A tryptophan on a loop of the target, with a second tryptophan right beside it, was the landmark of this site. The target was a peptidase inhibitor of family I36 from Nocardiopsis, and the binder was an antibody Fv, numbered here sequentially along each chain.

The target sequence: MSEVMRAAALTLGSAVLATALTSPPAHAQEPAAVEAAACSFYANSPYKSASKTVAARAGSSGCPNNWSFDVYLESSRWWGWARDSHVRWVGSSSRTLSAGCAGTHDHRLRIIGNNGAWTSGKTSSTVTLTC

The starting antibody: VH: QVQLQQSGAELVKPGASVKLSCKASGYTFTGHRMYWVKQRPGQGLEWIGEIKTYTGNTNFNEKFKSKATLTVDKSSSTAYMQLSSLTSEDSAVYYCTRSGRGLYWGQGTLVTVSA VL: DIQMTQSPASLSVSVGETVTITCRASENILNDLAWYQQKQGKSPQLLVYAASNLADGVPSRFSGSGSGTQYSLKINSLQSEDFGSYYCQHYDGLSWTFGGGTKLEIK

Predicted starting complex, target first:
Amino acid sequence: MSEVMRAAALTLGSAVLATALTSPPAHAQEPAAVEAAACSFYANSPYKSASKTVAARAGSSGCPNNWSFDVYLESSRWWGWARDSHVRWVGSSSRTLSAGCAGTHDHRLRIIGNNGAWTSGKTSSTVTLTC
Amino acid sequence: QVQLQQSGAELVKPGASVKLSCKASGYTFTGHRMYWVKQRPGQGLEWIGEIKTYTGNTNFNEKFKSKATLTVDKSSSTAYMQLSSLTSEDSAVYYCTRSGRGLYWGQGTLVTVSA
Amino acid sequence: DIQMTQSPASLSVSVGETVTITCRASENILNDLAWYQQKQGKSPQLLVYAASNLADGVPSRFSGSGSGTQYSLKINSLQSEDFGSYYCQHYDGLSWTFGGGTKLEIK
């Protein structure tokens, strides 16, 4: 089996190929760039799902199985950000993370994608929640 | 490297006010909160309050809400605490300390109220 | 308001001994508990944050543990530089709360 190390922009492996390439103009096409644009992911802002529970949703869509995602539900502390919950998946999925909460802290959700060639991340808006 | 340099010892009379300073260096001053802590001789630590250095917003231990005023000067990276209506109960060492993981405390300022 | 009860208030021990100091919170604090060391005449220094994480530069003979409402600081093979006072601390997002302190003295 061949390992195709393509940036998601098209491609890289896939038969994007070409196949089809009847024509361009050119090389104005950018297979790799097009493949990268197909994989997307998000991290939504946290909310209270119960009186002592914070939750937040993240997902990925259009992502081949060479993408892995780590998602962290975090809360601010005087010493830094605590990682209150973590999930990991490969490819496309969506998950709701949750964690217990106490006191009044800022909360955020971070998603980090890695496809073997590069890493990309997104962070939700930060919200202050009282539990 | 992070440093918090506090102003020198104060000897003051009952009923007066004093303004203590905490000059920060080695980091982005407005990126971290500043906290103030009291310690009477031979006693434990008491939290006084905090200031968000970017906005100037404060939050206090209720015990100190009418005693302490917290301010900052962003241009000099300096936090201030004013203590008013001093009594012998205010004789203590006062520390500033910054948010974040690490050992970032000022060296303390001794205030002695002559009573 | 959350109350922090620290024990013992003082302890007289010899170099080389193992010491355990405890802190009890009045409600579940979800491991958001710090330990500080204060040597005579000096400012407090962070030892442990988030119940069990050692701060940078802290010797491995120190360890924190616990969950829920009960937490401990352990010092293995006590050294002469470890004498002083120890405090637990919690921050609930609005207020800091310190334990009453433990004075560790040379026997």

Every structure and binding effect we will see was computed, not measured, and could be mistaken.

Our landmark was target Trp78. At the outset it lay among heavy-chain Tyr35 and light-chain Ala34, Leu46 and Tyr91. Its neighbour Trp79 met heavy-chain Arg101 and light-chain Tyr49 and Ala50. Light-chain Asp32 formed a salt bridge with target Arg77 and a hydrogen bond to Trp79, while other light-chain residues reached the target's Cys101, Ala102 and Thr104.

## Candidate 1

With light-chain Ala50Tyr + Gln89Met, predicted binding surpassed that of the starting design. In CDR-L2, Ala50 had touched only target Trp79, whereas tyrosine also reached Ala82. In CDR-L3, Gln89 had only grazed Trp78, and methionine settled against it. Both plausibly buried more nonpolar surface, though we cannot divide the credit. Both were carried forward.

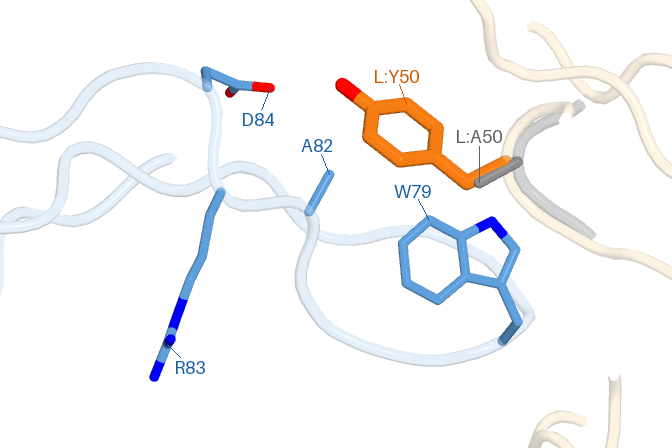
Light-chain Ala50Tyr is shown with the old side chain gray, the new one orange, and target Trp79, Ala82, Arg83 and Asp84 blue. These views use one predicted model apiece and draw its polar contacts as dashes; the discussion ignores those that don't recur across predictions.

## Candidate 2

Swapping in heavy-chain Tyr35Leu and light-chain Tyr49Arg + Asp92Glu gave a much weaker predicted binder than the best design so far. Tyr35 had lain against target Trp78, Tyr49 against both tryptophans, and Asp92 had shared a backbone hydrogen bond with Thr104. The variant could not be placed reliably, so its contacts were unknown. Losing two aromatic rings around the tryptophans was a plausible cause.

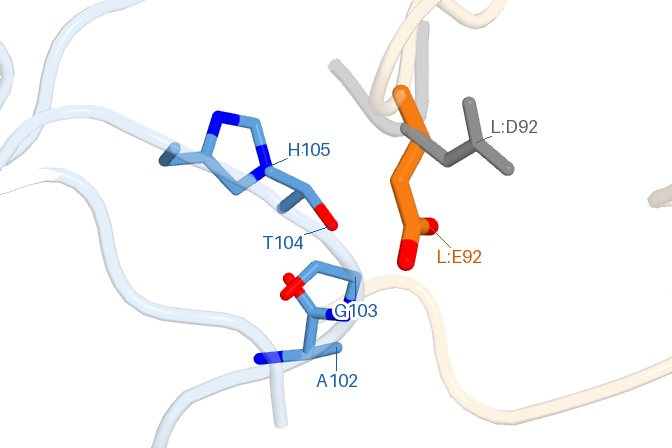
Light-chain Asp92Glu is shown near target Ala102, Gly103, Thr104 and His105.

## Candidate 3

With light-chain Tyr49Arg + Leu94Tyr, affinity was expected to fall sharply. Again no dependable complex emerged. Leu94, in CDR-L3, had rested on target Thr104, but the substitution shared with the previous candidate was at framework position 49. A flexible, charged arginine may have been a poor replacement for a flat ring beside Trp78 and Trp79.

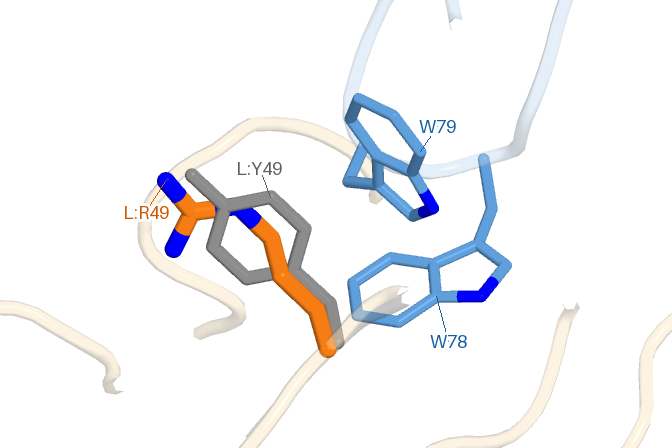
Light-chain Tyr49Arg is shown beside target Trp78 and Trp79.

## Candidate 4

Benchmarked against the best design so far, heavy-chain Tyr35Val + Arg101Leu with light-chain Gly93Ser ranked far lower for predicted binding. Tyr35 and Arg101 had covered target Trp78 and Trp79 respectively, while Gly93 had skimmed Thr104 and His105. Shorter side chains may have left the tryptophans less enclosed, but without a trustworthy structure we could not tell.

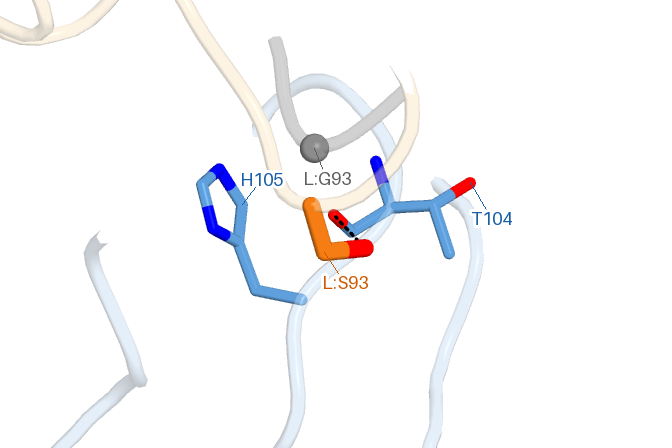
Light-chain Gly93Ser is shown near target Thr104 and His105.

## Candidate 5

Modelled binding by the light-chain Leu30Val + Tyr50Phe variant trailed far behind the best design so far. Leu30, in CDR-L1, had covered target Cys101 and Ala102, but the shorter valine only brushed Ala102. Phenylalanine, lacking tyrosine's hydroxyl, kept Trp79 and lost Ala82. Each substitution removed very little, yet reach seemed to matter here.

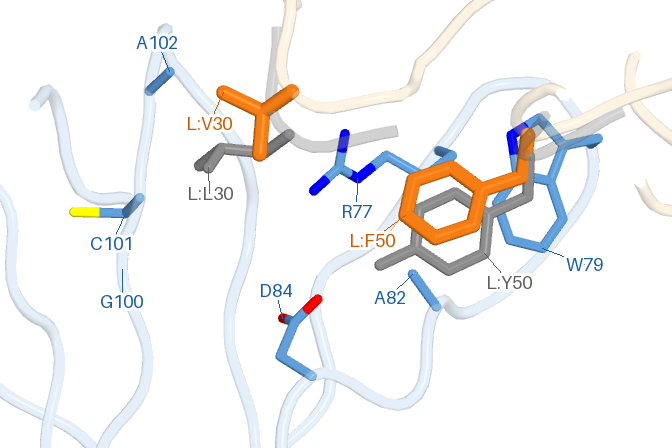
Light-chain Tyr50Phe and Leu30Val are shown with target residues including Trp79, Ala82, Cys101 and Ala102.

## Candidate 6

Heavy-chain Tyr35Arg + light-chain Leu30Asp left the antibody a far weaker binder in the prediction. Both put a charge where there had been a largely nonpolar contact, with target Trp78 in one case and Cys101 and Ala102 in the other. Burying unpaired charges is generally costly, although the binding arrangement was too uncertain to confirm that explanation.

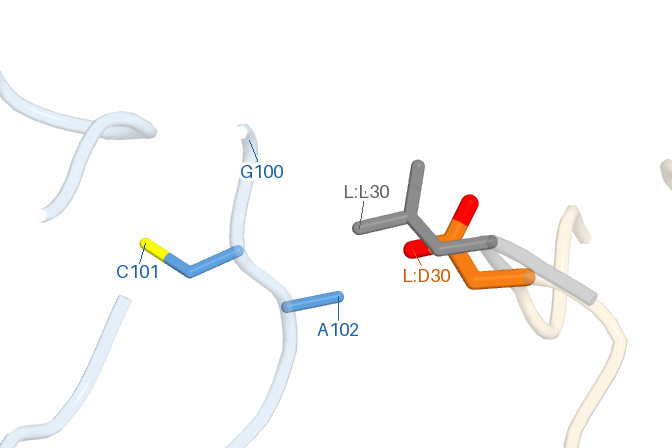
Light-chain Leu30Asp is shown near target Gly100, Cys101 and Ala102.

## Candidate 7

Given light-chain Gly93Arg + Leu94Phe, computed affinity decreased. Where glycine had hardly touched the target, arginine lay against Thr104 and Asp106, forming a backbone hydrogen bond with the first and a salt bridge with the second. Phe94 kept leucine's contact with Thr104.

But the surrounding light chain changed partners. Asp32 traded its hydrogen bond to target Trp79 for one to His105, and Tyr91 gained contact with Arg77 and a hydrogen bond to Trp79. Ala34 lost Trp78, and Asp92 lost its backbone bond to Thr104. The attractive new salt bridge apparently did not pay for that rearrangement.

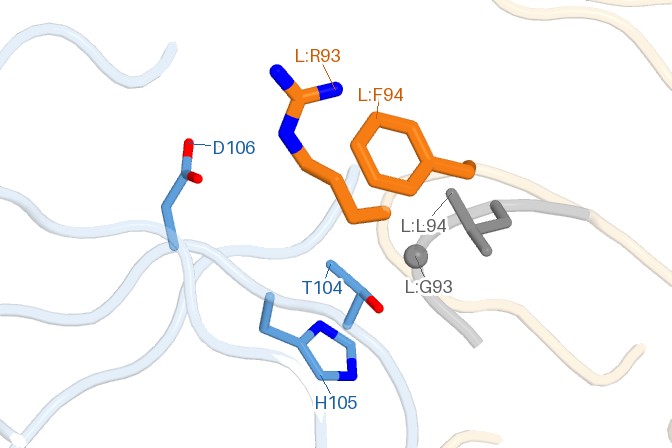
Light-chain Gly93Arg and Leu94Phe are shown with target Thr104, His105 and Asp106.

## Candidate 8

Against the best design so far, heavy-chain Arg101Asn with light-chain Asn28Arg + Trp96Tyr placed much lower for predicted binding. Arg101 had leaned on target Trp79, Trp96 on Trp78, and Asn28 had only just reached Ala102. No convincing complex was found. Shrinking a partner of each tryptophan may have been responsible.

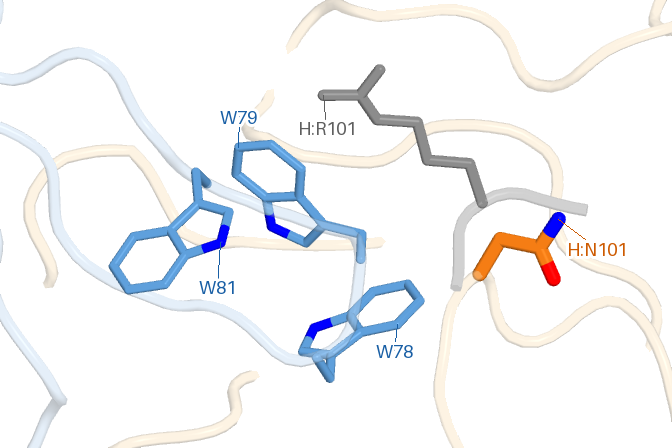
Heavy-chain Arg101Asn is shown near target Trp78, Trp79 and Trp81.

## Candidate 9

Predicted binding with light-chain Leu30Val + Leu94Met fell far short of the best design so far. Methionine preserved the contact with target Thr104, while valine once more lost Cys101 and scarcely met Ala102. Seeing the same loss in two poor candidates pointed toward position 30, though valine was never tested alone.

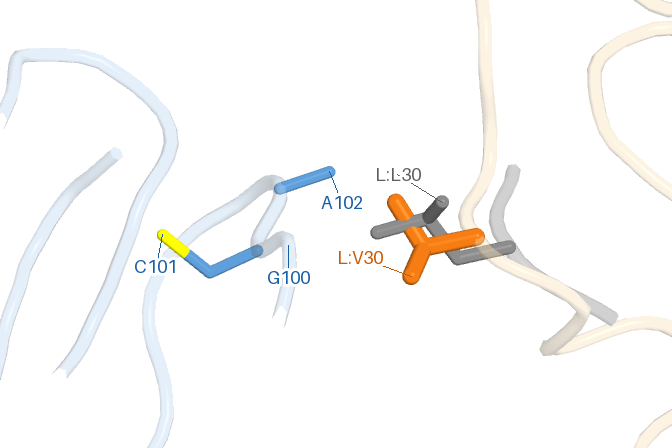
Light-chain Leu30Val is shown beside target Gly100, Cys101 and Ala102.

## Candidate 10

Introducing heavy-chain Ser99Tyr + light-chain Tyr49Phe produced a weaker binder in the model. Ser99, in CDR-H3, had touched target Trp78. Tyrosine contacted both Arg77 and Trp78 and hydrogen-bonded to their backbone, and Phe49 still met both tryptophans. Heavy-chain Tyr35, however, lost Trp78. The new ring may have been too bulky, but the contacts did not clearly explain the decline.

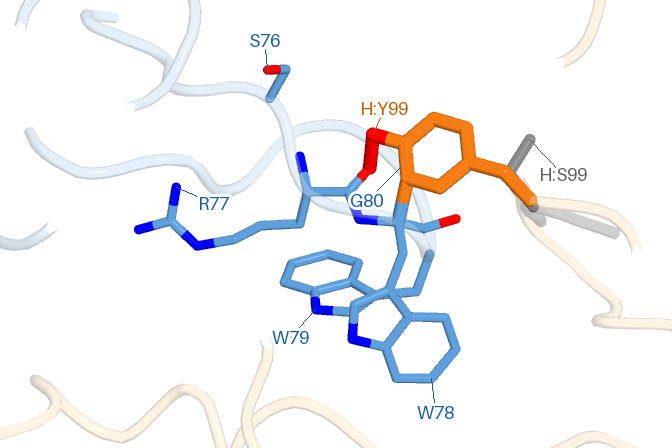
Heavy-chain Ser99Tyr is shown along the target stretch from Ser76 to Gly80.

## Candidate 11

With heavy-chain Gly100Phe and light-chain Tyr49Phe + Asp92Asn, affinity was predicted to stay about level. Phe100 kept glycine's backbone hydrogen bond with target Trp78, and Asn92 kept the one with Thr104, which made sense for bonds that use no side-chain atoms. Phe49 retained both tryptophans, while heavy-chain Tyr35 again lost Trp78. These substitutions were not carried forward.

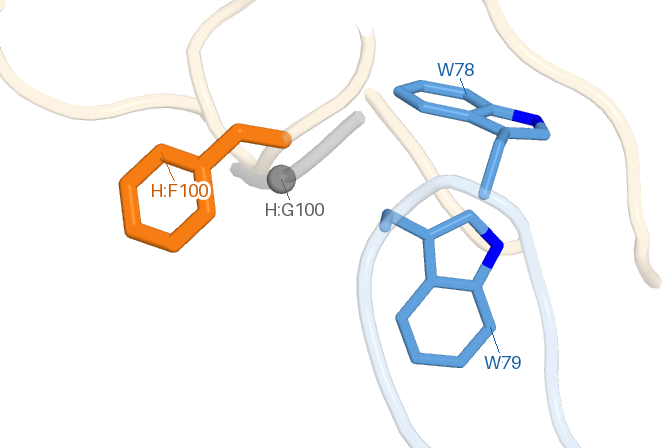
Heavy-chain Gly100Phe is shown near target Trp78 and Trp79.

## Candidate 12

Set beside the best design so far, heavy-chain Ser99Ile + light-chain Tyr49Phe ranked higher for predicted binding. Isoleucine took over serine's contact with target Trp78, and Phe49 held both tryptophans. The gain came even though heavy-chain Tyr35 lost Trp78 and Gly100 lost its backbone bond to it. Light-chain Asp32 also stopped lying close against Arg77, while keeping the salt bridge.

Candidate 10 differed only at heavy-chain position 99, so isoleucine was favored over tyrosine there. A compact hydrophobic side chain probably fitted the tryptophan better. Both substitutions were kept.

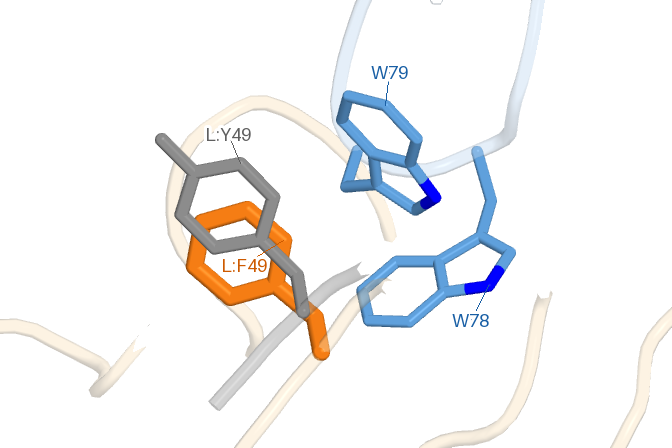
Light-chain Tyr49Phe is shown beside target Trp78 and Trp79.

## Candidate 13

Computed binding by the heavy-chain Ile99Asn + light-chain Met89Gln variant lagged far behind the new best design so far. Asn99 still touched target Trp78, but Gln89 returned to grazing it. Light-chain Asp32 regained its close contact with Arg77 and lost its hydrogen bond to Trp79. Two hydrophobic side chains had become polar amides, and the result suggested that Trp78 preferred oily surroundings.

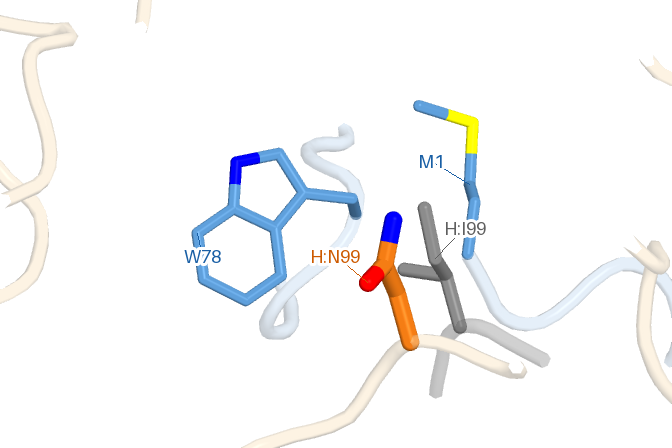
Heavy-chain Ile99Asn is shown with target Trp78 and Met1.

## Candidate 14

With light-chain Asp32Glu + Gly93Glu swapped in, the antibody ended up a much weaker predicted binder. Asp32 had linked target Arg77 and Trp79, and Gly93 had lain at the fringe of Thr104 and His105. The longer acid may have spoiled the geometry at 32, or the new charge at 93 may have been repelled by target Asp106. With no reliable placement, both remained guesses.

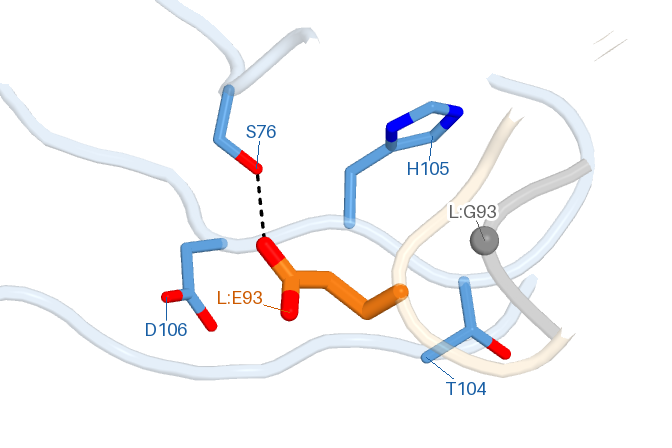
Light-chain Gly93Glu is shown near target Ser76, Thr104, His105 and Asp106.

## Candidate 15

For light-chain Asp92Gly + Trp96Tyr, the forecast was a steep drop in affinity. Asp92 had made the backbone bond to target Thr104, and Trp96 had flanked Trp78. The complex could not be modelled with confidence. Glycine might have loosened CDR-L3, and the smaller ring might have left a gap, as suspected in candidate 8.

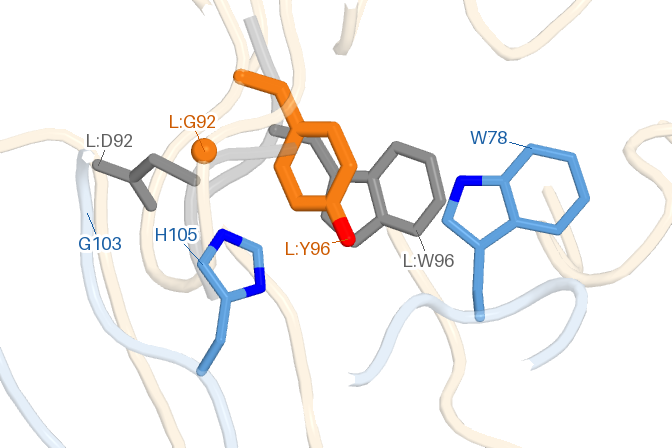
Light-chain Asp92Gly and Trp96Tyr are shown with target Trp78, Gly103 and His105.

## Candidate 16

Compared with the best design so far, light-chain Tyr50Val + Asp92Tyr came out far lower in predicted binding. Valine removed the ring that had spanned target Trp79 and Ala82, and tyrosine added bulk at the backbone link to Thr104. Lost coverage and crowding were both plausible, but there was no dependable structure to separate them.

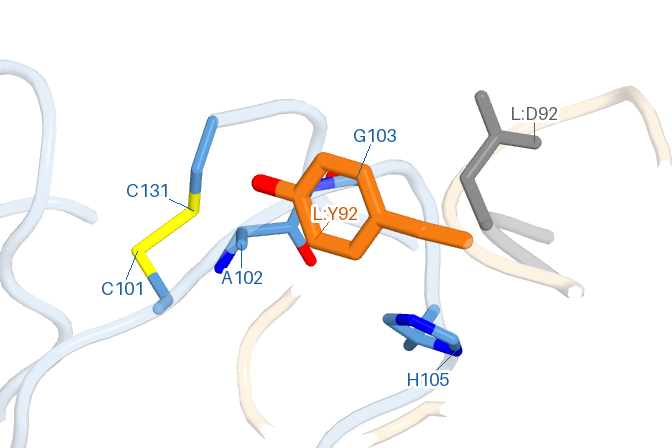
Light-chain Asp92Tyr, with the variant laid onto the earlier design's pose, is shown near target Cys101, Ala102, Gly103, His105 and Cys131.

## Candidate 17

With heavy-chain Gly100Met and light-chain Phe49Tyr + Tyr91Trp, modelled binding exceeded that of the best design so far. Met100, like glycine, made only glancing contact with target Trp78, and the restored Tyr49 met the same two tryptophans. The visible change was in CDR-L3, where Tyr91 had contacted Trp78 and the larger Trp91 spanned Arg77, Trp78 and His105. That broader coverage was a likely contributor, though it was not isolated. All three were kept.

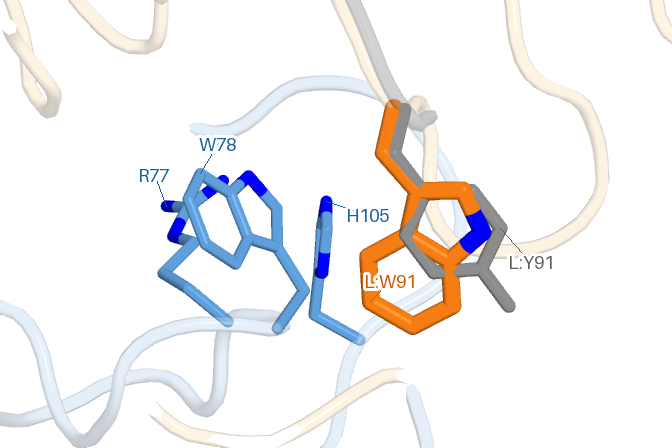
Light-chain Tyr91Trp is shown with target Arg77, Trp78 and His105.

## What the target wanted

Candidate 17 was the best design overall. It differed from the start by heavy-chain Ser99Ile + Gly100Met and light-chain Ala50Tyr + Gln89Met + Tyr91Trp. Its predicted binding was far better than the starting design's, with moderate confidence in the interface.

The final antibody: VH: QVQLQQSGAELVKPGASVKLSCKASGYTFTGHRMYWVKQRPGQGLEWIGEIKTYTGNTNFNEKFKSKATLTVDKSSSTAYMQLSSLTSEDSAVYYCTRIMRGLYWGQGTLVTVSA VL: DIQMTQSPASLSVSVGETVTITCRASENILNDLAWYQQKQGKSPQLLVYYASNLADGVPSRFSGSGSGTQYSLKINSLQSEDFGSYYCMHWDGLSWTFGGGTKLEIK

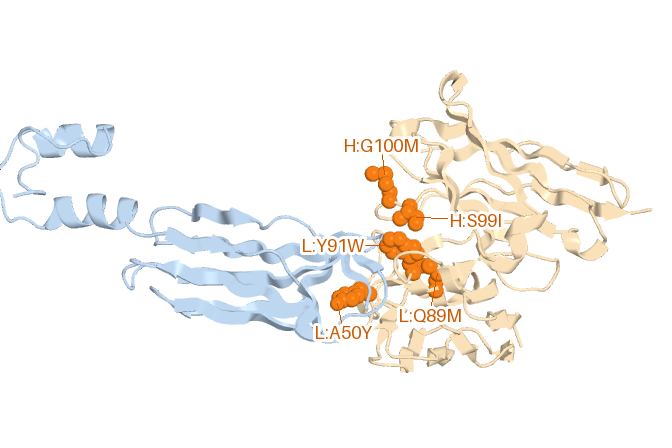
The whole final complex is shown with the target pale blue, the binder pale orange, and the side chains that differ from the start as orange spheres.

Above all, the predictions favored a hydrophobic pocket for target Trp78, lined by heavy-chain Ile99 and Leu103 and light-chain Leu46, Tyr49, Met89, Trp91 and Trp96. For Trp79, they favored aromatic rings on the light chain, with tyrosine or phenylalanine at 49 and tyrosine at 50.

Around that core, the preferred light chain kept Asp32 for target Arg77 and Trp79, and the full reach of Leu30 for Cys101 and Ala102. At Thr104 it kept Leu94 and a backbone bond from position 92, where aspartate or asparagine served, with glycine left at 93.

Because substitutions always came in groups, the warnings were less certain. The predictions argued against adding charges or polar amides around the tryptophans, shrinking light-chain 30, 50 or 96, and putting tyrosine at heavy-chain 99. Candidates that replaced heavy-chain Tyr35 or Arg101 also fared poorly, although neither was a main contact in the end. Extra polar bonds did not ensure a gain, and the designs the predictions favored were those that wrapped the two tryptophans in well-fitted hydrophobic and aromatic side chains.